# Swapping side chains on a minibinder for a Pseudomonas DUF3303 protein

The target is a DUF3303 domain-containing protein from Pseudomonas.

Target sequence: MLYIIHWTITAENRNAALARFVQTGGVPPAKLKVLGRWHAVGSRQGFAVAETDDLSLVLKWVLDWSDLMDMQVLPAMTDEQAAPLLKAVVSQMSI

Starting minibinder: SIRKLTFSSKEDVEEAIKNLGSLKGDTLLELELVLPNTNTIIYAMPSQAEKNFEVIKEFFEKKEKQ

The predicted pose of the binder on its target:
Amino acid sequence: MLYIIHWTITAENRNAALARFVQTGGVPPAKLKVLGRWHAVGSRQGFAVAETDDLSLVLKWVLDWSDLMDMQVLPAMTDEQAAPLLKAVVSQMSI
Amino acid sequence: SIRKLTFSSKEDVEEAIKNLGSLKGDTLLELELVLPNTNTIIYAMPSQAEKNFEVIKEFFEKKEKQ
Repeated sequence: MLYIIHWTITAENRNAALARFVQTGGVPPAKLKVLGRWHAVGSRQGFAVAETDDLSLVLKWVLDWSDLMDMQVLPAMTDEQAAPLLKAVVSQMSI
Repeated sequence: SIRKLTFSSKEDVEEAIKNLGSLKGDTLLELELVLPNTNTIIYAMPSQAEKNFEVIKEFFEKKEKQ
């Protein structure tokens, strides 16, 4: 399963979050396959994509940062996975 | 459908664990962890709930010992 991980950093926590990231590298759990991690310019938010059958690995990673960041974890699909589902939804719309 | 569960303490997680059997397998769970300065929101399926709730419970236990 793919997961989108989105974080935002409050003004109060920004300096502490930057310091921890520089010190630790924000390393995910070793068993968690991270496909990519992107930091928005301005260092106030970012996104990662992980692939795992064990959501608890994603939880362990995001909870380590939950004292400093607002975290969101969303299950995600590729275009190939989403296309038949979205087609079915559109076919049921009343427009 | 989406079912929202909000956790601000270990006790909230323990209550959710007690009610695991009432969660439908096709319901998307929105798990909100309310912390002093932040919120964490995790979307999960009920089939993932038991292991995830134990991780969240351990997280709150660790914070209460500090």

All structures and binding effects here are model predictions, and experiments might show something different.

## 1. L35K+I42R

This design is predicted to destabilize the complex, so the starting sequence remains the running best. Binder Leu35, on strand 2, rests against target Ser66, a contact that lysine does not maintain. Ile42, on binder strand 3, packs against target Leu59 and Val73; arginine instead lies against Leu74 and forms a backbone hydrogen bond with Val73. The binder shifts, its Thr38 losing contacts as Pro36 and Asn37 gain them. A charged side chain probably suits the nonpolar Leu59 and Val73 surface poorly.

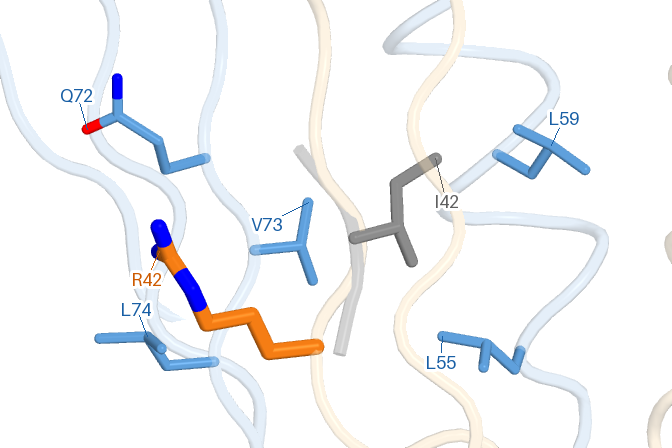
I42R near target Leu59, Val73 and Leu74, with the old side chain gray, the new one orange and target residues blue. Only one of the repeated predictions is pictured each time, with dashes for its possible hydrogen bonds; the text counts only contacts that most of the models share.

## 2. L35V+N39I+Y43F

The calculation strongly disfavors these swaps and finds no reliable binding arrangement. In the running best, binder strand 3 pairs with a target strand: Asn39 hydrogen-bonds through its backbone to target Asp70 and Met71, and Tyr43 bonds to Val73 while covering Leu74 and Pro75. Phenylalanine removes only a hydroxyl, but with the Ser66 contact at binder position 35 also altered, the cause is unclear.

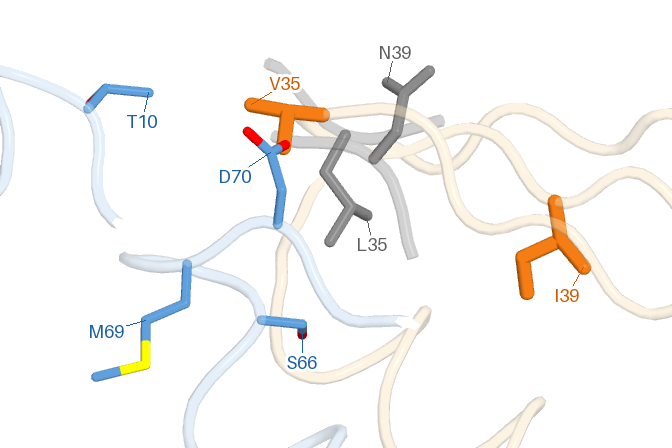
L35V+N39I overlaid on the earlier pose, near target Ser66, Met69 and Asp70.

## 3. L28R+I41V+F59Y

Predicted affinity is much lower, and the binder's placement becomes uncertain. Its Leu28, on strand 2, has no lasting target contact to lose, and Ile41 binds target Met71 and Val73 through backbone atoms that valine also has. On binder helix 2, Phe59 lies against target Leu63. Tyrosine's hydroxyl might be awkward there, though no structure supports that guess.

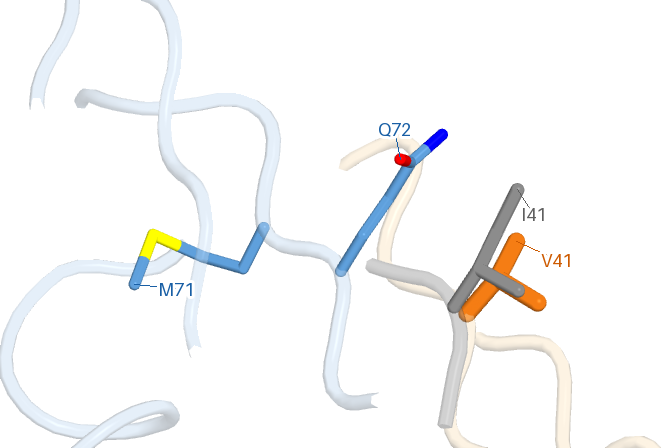
I41V beside target Met71 and Gln72.

## 4. Q48H+N52D+V55A

This combination is computed to be highly unfavorable, with no trustworthy pose. All the swaps fall on binder helix 2. Gln48 normally hydrogen-bonds to target Tyr3 and touches Leu55; Asn52 lies over target Leu55 and Leu59 and bonds to the Ser56 backbone; binder Val55 meets target Lys60. Placing aspartate's charge against leucines while shrinking a neighboring side chain plausibly undermines this face.

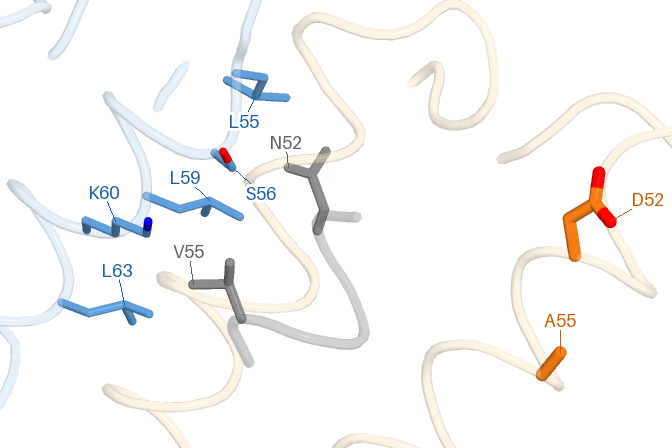
N52D+V55A overlaid on the earlier pose, near target Leu55, Ser56, Leu59 and Lys60.

## 5. L33F+V55T+F59Y

These swaps are predicted to destabilize the complex severely, leaving no dependable structure. Binder Leu33, on strand 2, only grazes target Leu63, and phenylalanine adds bulk there. The other swaps bring hydroxyls to binder positions 55 and 59, which face target Lys60 and Leu63. F59Y is shared with design 3, making it a suspect, but it is never tested alone.

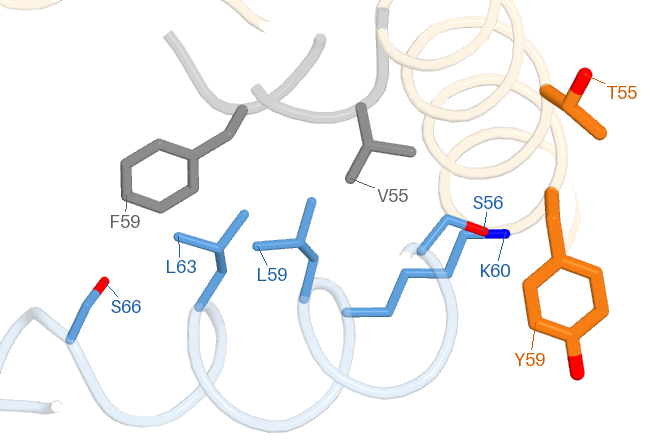
V55T+F59Y overlaid on the earlier pose, near target Leu59, Lys60 and Leu63.

## 6. I42P+Q48E

The calculation disfavors this pair. Proline at binder position 42 keeps target Val73 but trades Leu59 for Pro75, and glutamate loses Gln48's contacts with target Tyr3 and Leu55. The binder moves, its Asn37 taking over near target Ser66 and Met69 from Thr38. Proline lacks a backbone NH and fits strands poorly, which may contribute to the shift.

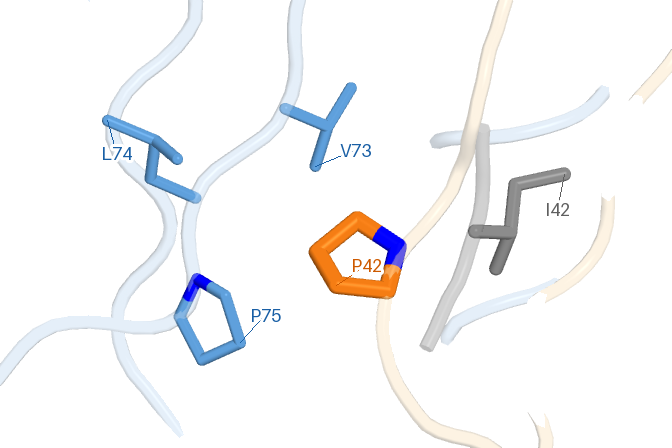
I42P near target Val73, Leu74 and Pro75, with the old binder overlaid on the new pose.

## 7. T40M+I41T+V55W

Predicted affinity is lower for this design. On binder strand 3, Thr40 touches only target Met71, whereas methionine also reaches Val62, Leu63 and Ser66. Thr41 preserves the strand pairing, and tryptophan spreads from target Lys60 onto Leu59 and Leu63. However, binder Gln48 releases target Tyr3 and Leu55, and Lys51 stops packing against Asp54. The added bulk may unseat that end of the helix.

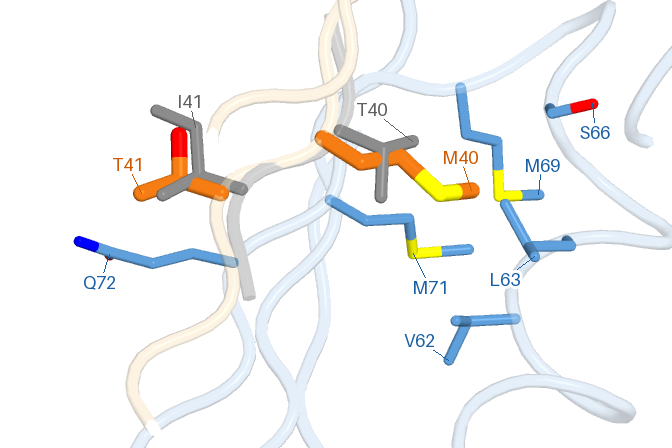
T40M+I41T near target Val62, Leu63, Ser66 and Met71.

## 8. Y43A+A44V

These neighboring swaps on binder strand 3 are strongly disfavored by the calculation, which cannot place the binder reliably. Alanine removes the ring that covers target Leu74 and Pro75. Valine enlarges binder Ala44, which just brushes target Leu55. Lost packing and new crowding are both possible explanations.

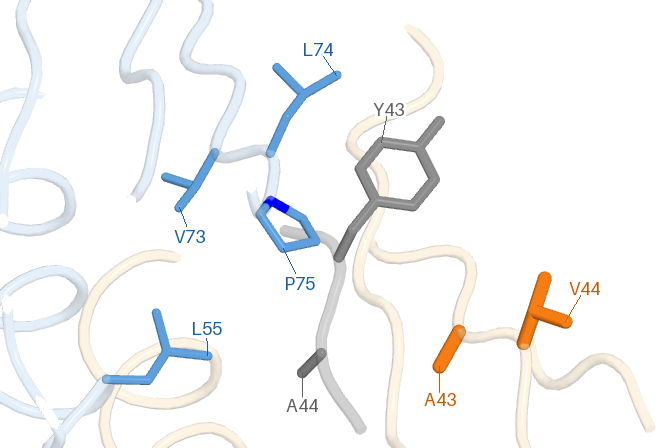
Y43A+A44V overlaid on the earlier pose, near target Leu55, Val73, Leu74 and Pro75.

## 9. L28Y+N37T

The pair is computed to be very unfavorable and yields no credible pose. Binder Leu28 has no persistent contact with the target, and Asn37, in a loop, only skims target Asn13. The contacts do not explain this result; an effect on the binder's own fold is possible.

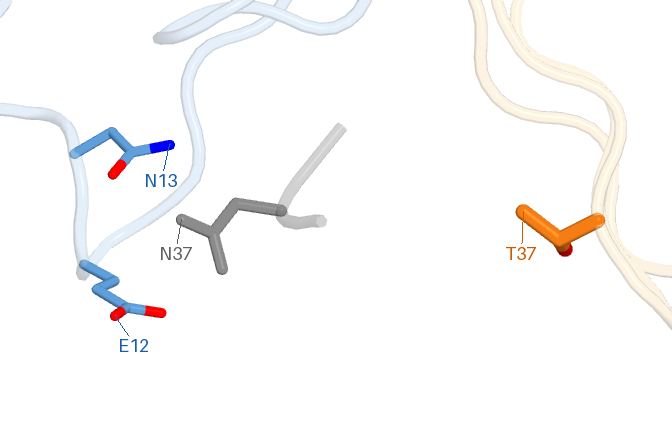
N37T overlaid on the earlier pose, near target Glu12 and Asn13.

## 10. L35H+F59Q

The design is predicted to destabilize the complex. Both new binder residues keep their predecessors' packing partners and add a hydrogen bond, His35 to target Ser66 and Gln59 to the backbone of target Leu63. Binder Ile56 also comes against target Leu59. Polar groups must give up water to form such bonds, so the gain may not repay the loss of nonpolar side chains.

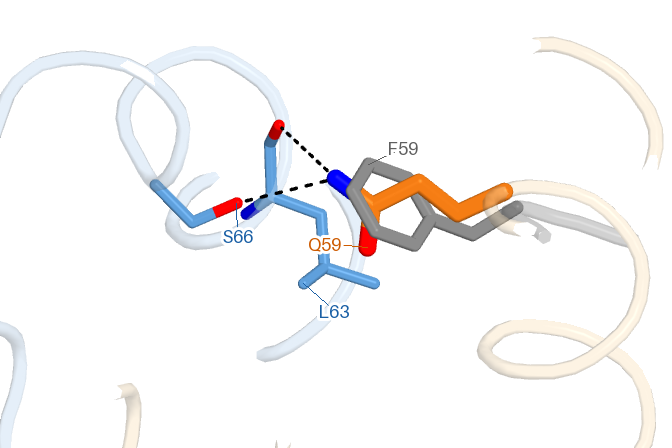
F59Q beside target Leu63 and Ser66.

## 11. L35I+Y43E+V55I

Predicted affinity falls sharply. Binder Ile35 retains only a glancing contact with target Ser66, and Ile55 moves from target Lys60 to Ser56. Binder Lys51 gains a hydrogen bond to Ser56 but loses its packing on target Asp54. Glu43 keeps tyrosine's backbone bond and partners, yet a carboxylate is probably a poor cover for nonpolar target Leu74 and Pro75.

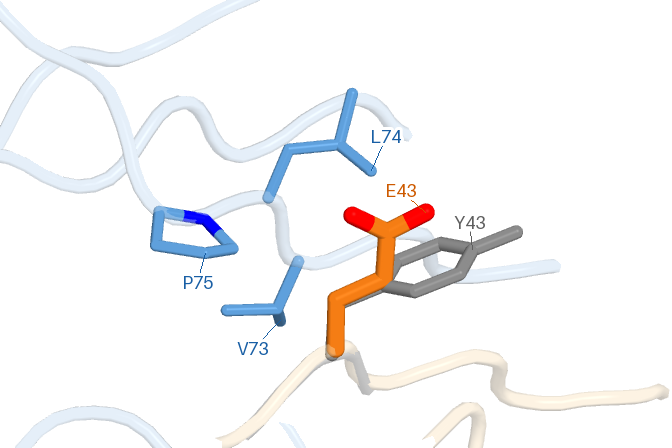
Y43E beside target Val73, Leu74 and Pro75.

## 12. L35N+I41V+F59L

The calculation disfavors this design by a wide margin. Binder Asn35 nearly loses target Ser66, while Val41 keeps the strand hydrogen bonds, Leu59 still meets target Leu63, and Ile56 gains target Leu59. Smaller side chains at binder positions 35 and 59 may fit less snugly, but these modest contact changes hardly account for so large an effect.

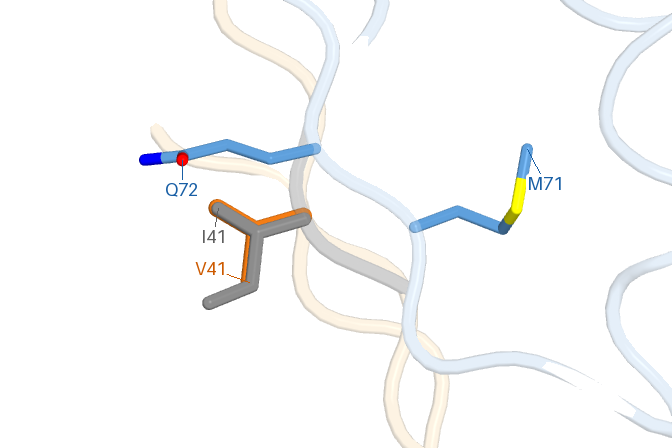
I41V next to target Met71 and Gln72.

## 13. L33A+A44V+F59W

These swaps are predicted to destabilize the complex greatly, and no convincing pose emerges. Binder Leu33 and Ala44 lie at the fringes of target Leu63 and Leu55, respectively, while Phe59 sits directly against Leu63. Shrinking the first while enlarging the others could disturb the binder's own packing. A44V also appears in design 8, with a similar result.

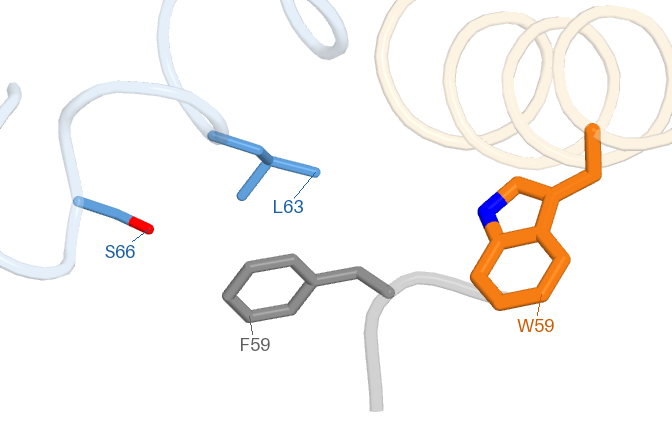
F59W overlaid on the earlier pose, near target Leu63 and Ser66.

## 14. L35K+I42V+I56V

This set is computed to be unfavorable, although each position keeps its contacts. Binder Lys35 rests on target Ser66, Val42 on Leu59 and Val73, and Val56, on helix 2, still only grazes Leu59. Binder Gln48 loses its contact with target Leu55. Trimming both isoleucines may loosen the nonpolar packing, but the lysine could equally be responsible.

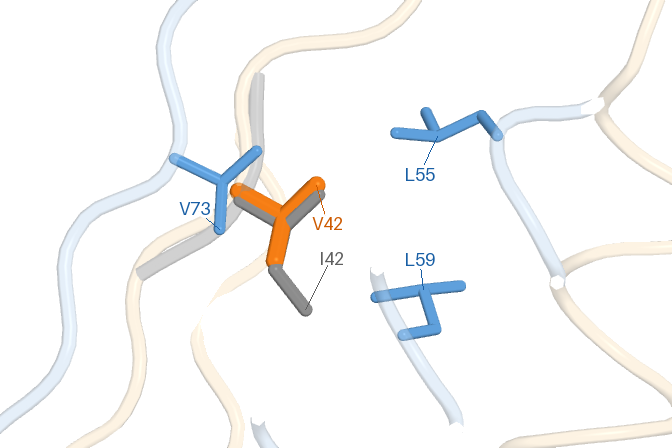
I42V near target Leu55, Leu59 and Val73.

## 15. Y43Q+N52F

Predicted affinity is lower with this pair. Binder Gln43 keeps tyrosine's contacts, though with less nonpolar surface to offer target Leu74 and Pro75. Phe52 stays on target Leu55 and Leu59 but cannot make asparagine's hydrogen bond to the Ser56 backbone. Binder Lys51 also stops packing against target Asp54. Either swap could carry the cost.

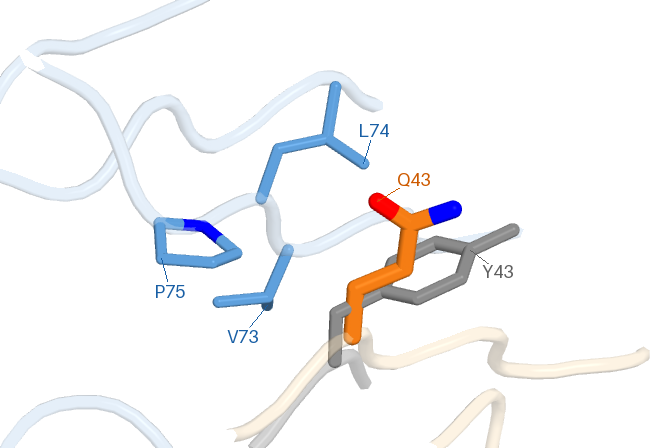
Y43Q beside target Val73, Leu74 and Pro75.

## 16. N39T+I41T

This design is predicted to stabilize the complex and becomes the running best. Both threonines preserve the binder's backbone bonds to target Asp70, Met71 and Val73. Nearby, binder Ile42 gains packing on target Leu55, Asn52 on Ser56 and Ile56 on Leu59, while Lys51 loses it on Asp54. Threonine favors strands and tolerates water, so it may steady this edge of the binder. I41T also occurs in disfavored design 7, and neither swap can be credited alone.

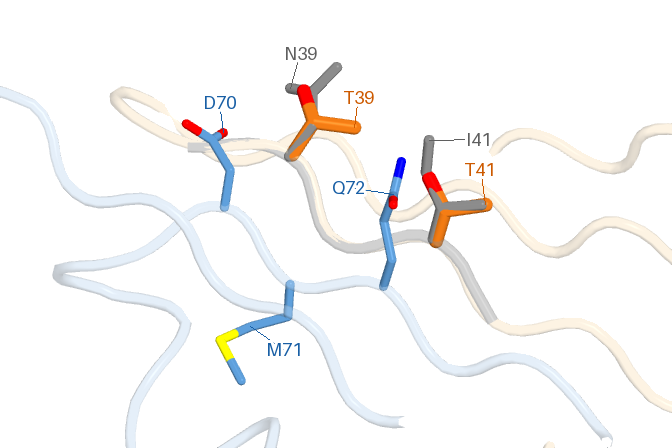
N39T+I41T alongside target Asp70, Met71 and Gln72.

## 17. I42T+N52Y+F59E

Against the new running best, these swaps are disfavored by the calculation. Binder Thr42 and Glu59 keep their partners but put polar groups against target leucines, which is probably costly. Tyr52 holds only target Leu59, giving up Leu55 and Ser56. Along the binder helix, Gln48 loses target Leu55, Lys51 loses Ser56, and Val55 moves from Lys60 to Ser56.

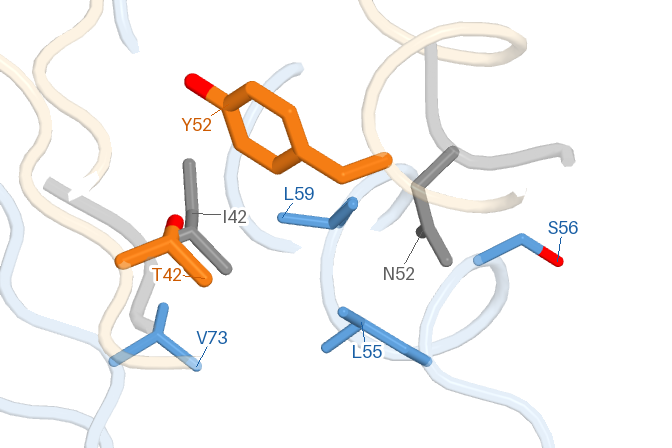
I42T+N52Y near target Leu55, Ser56, Leu59 and Val73.

## 18. I42V+N52L+I56L

Predicted affinity is higher, and these swaps join the threonines in the running best. Binder Leu52 gives up the hydrogen bond to target Ser56 but still packs against Leu55, Ser56 and Leu59. Binder Leu56 extends from target Leu59 to Leu63, while the shorter Val42 releases Leu59 and keeps Leu55 and Val73. Binder Lys51 packs against target Asp54 again. The leucines probably match this nonpolar helix face well, and valine may suit only such company, since it also appears in disfavored design 14.

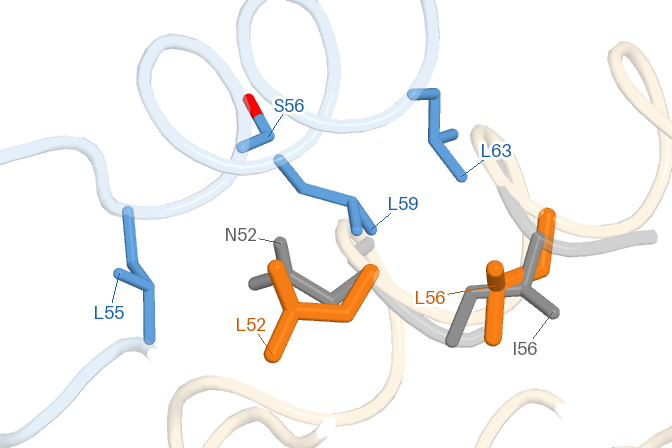
N52L+I56L near target Leu55, Ser56, Leu59 and Leu63.

## 19. Y43L+L52F

The pair is computed to be strongly unfavorable and is not carried forward. Binder Leu43 retains tyrosine's contacts, but Phe52 touches only target Leu59, losing Leu55 and Ser56. Binder Val55 gains target Ser56, and Lys51 stops packing on Asp54. A rigid ring may fit position 52 less well than leucine, although losing the tyrosine could matter too.

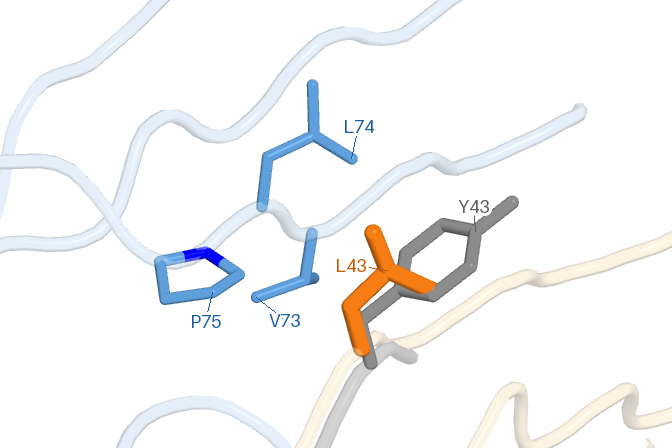
Y43L beside target Val73, Leu74 and Pro75.

## What this target wants from a binder

The best overall is design 18, carrying N39T+I41T+I42V+N52L+I56L. Its predicted affinity is much higher than that of the starting sequence, and its interface is modelled with confidence.

Final sequence: SIRKLTFSSKEDVEEAIKNLGSLKGDTLLELELVLPNTTTTVYAMPSQAEKLFEVLKEFFEKKEKQ

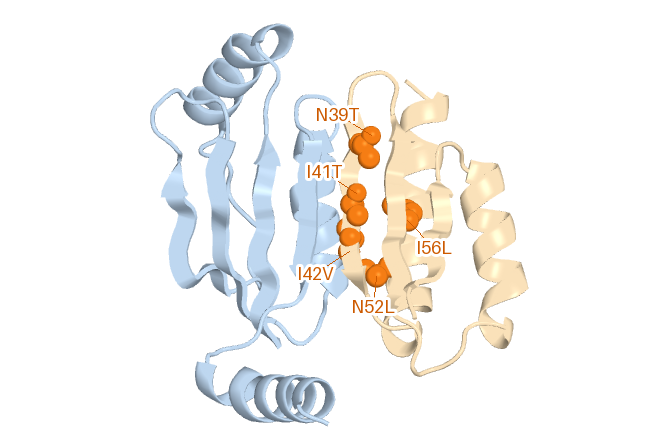
The final complex, with the target pale blue, the binder pale orange and side chains that differ from the start as orange spheres.

The predictions favor a binder strand that pairs with the target from Asp70 to Val73. Binder positions 39, 41 and 43 supply the backbone hydrogen bonds, with threonine preferred at 39 and 41 together and tyrosine at 43 covering target Leu74 and Pro75. Binder Thr38 and Leu35 hold the region around target Ser66, and Thr40 meets Met71.

They also favor nonpolar cover for target Leu55, Leu59 and Leu63, provided by binder Val42, Leu52, Val55, Leu56 and Phe59. At the edge of this patch, binder Gln48 hydrogen-bonds to target Tyr3, and Lys51 forms a salt bridge with target Asp54.

The calculations argue against proline or polar side chains at binder position 42, aromatic rings or aspartate at 52, and valine at 41 or 44. Every design that replaces binder Leu35, Tyr43, Gln48, Val55 or Phe59 is disfavored, even when it adds contacts. Because the swaps always come in groups, these preferences describe combinations more securely than single residues.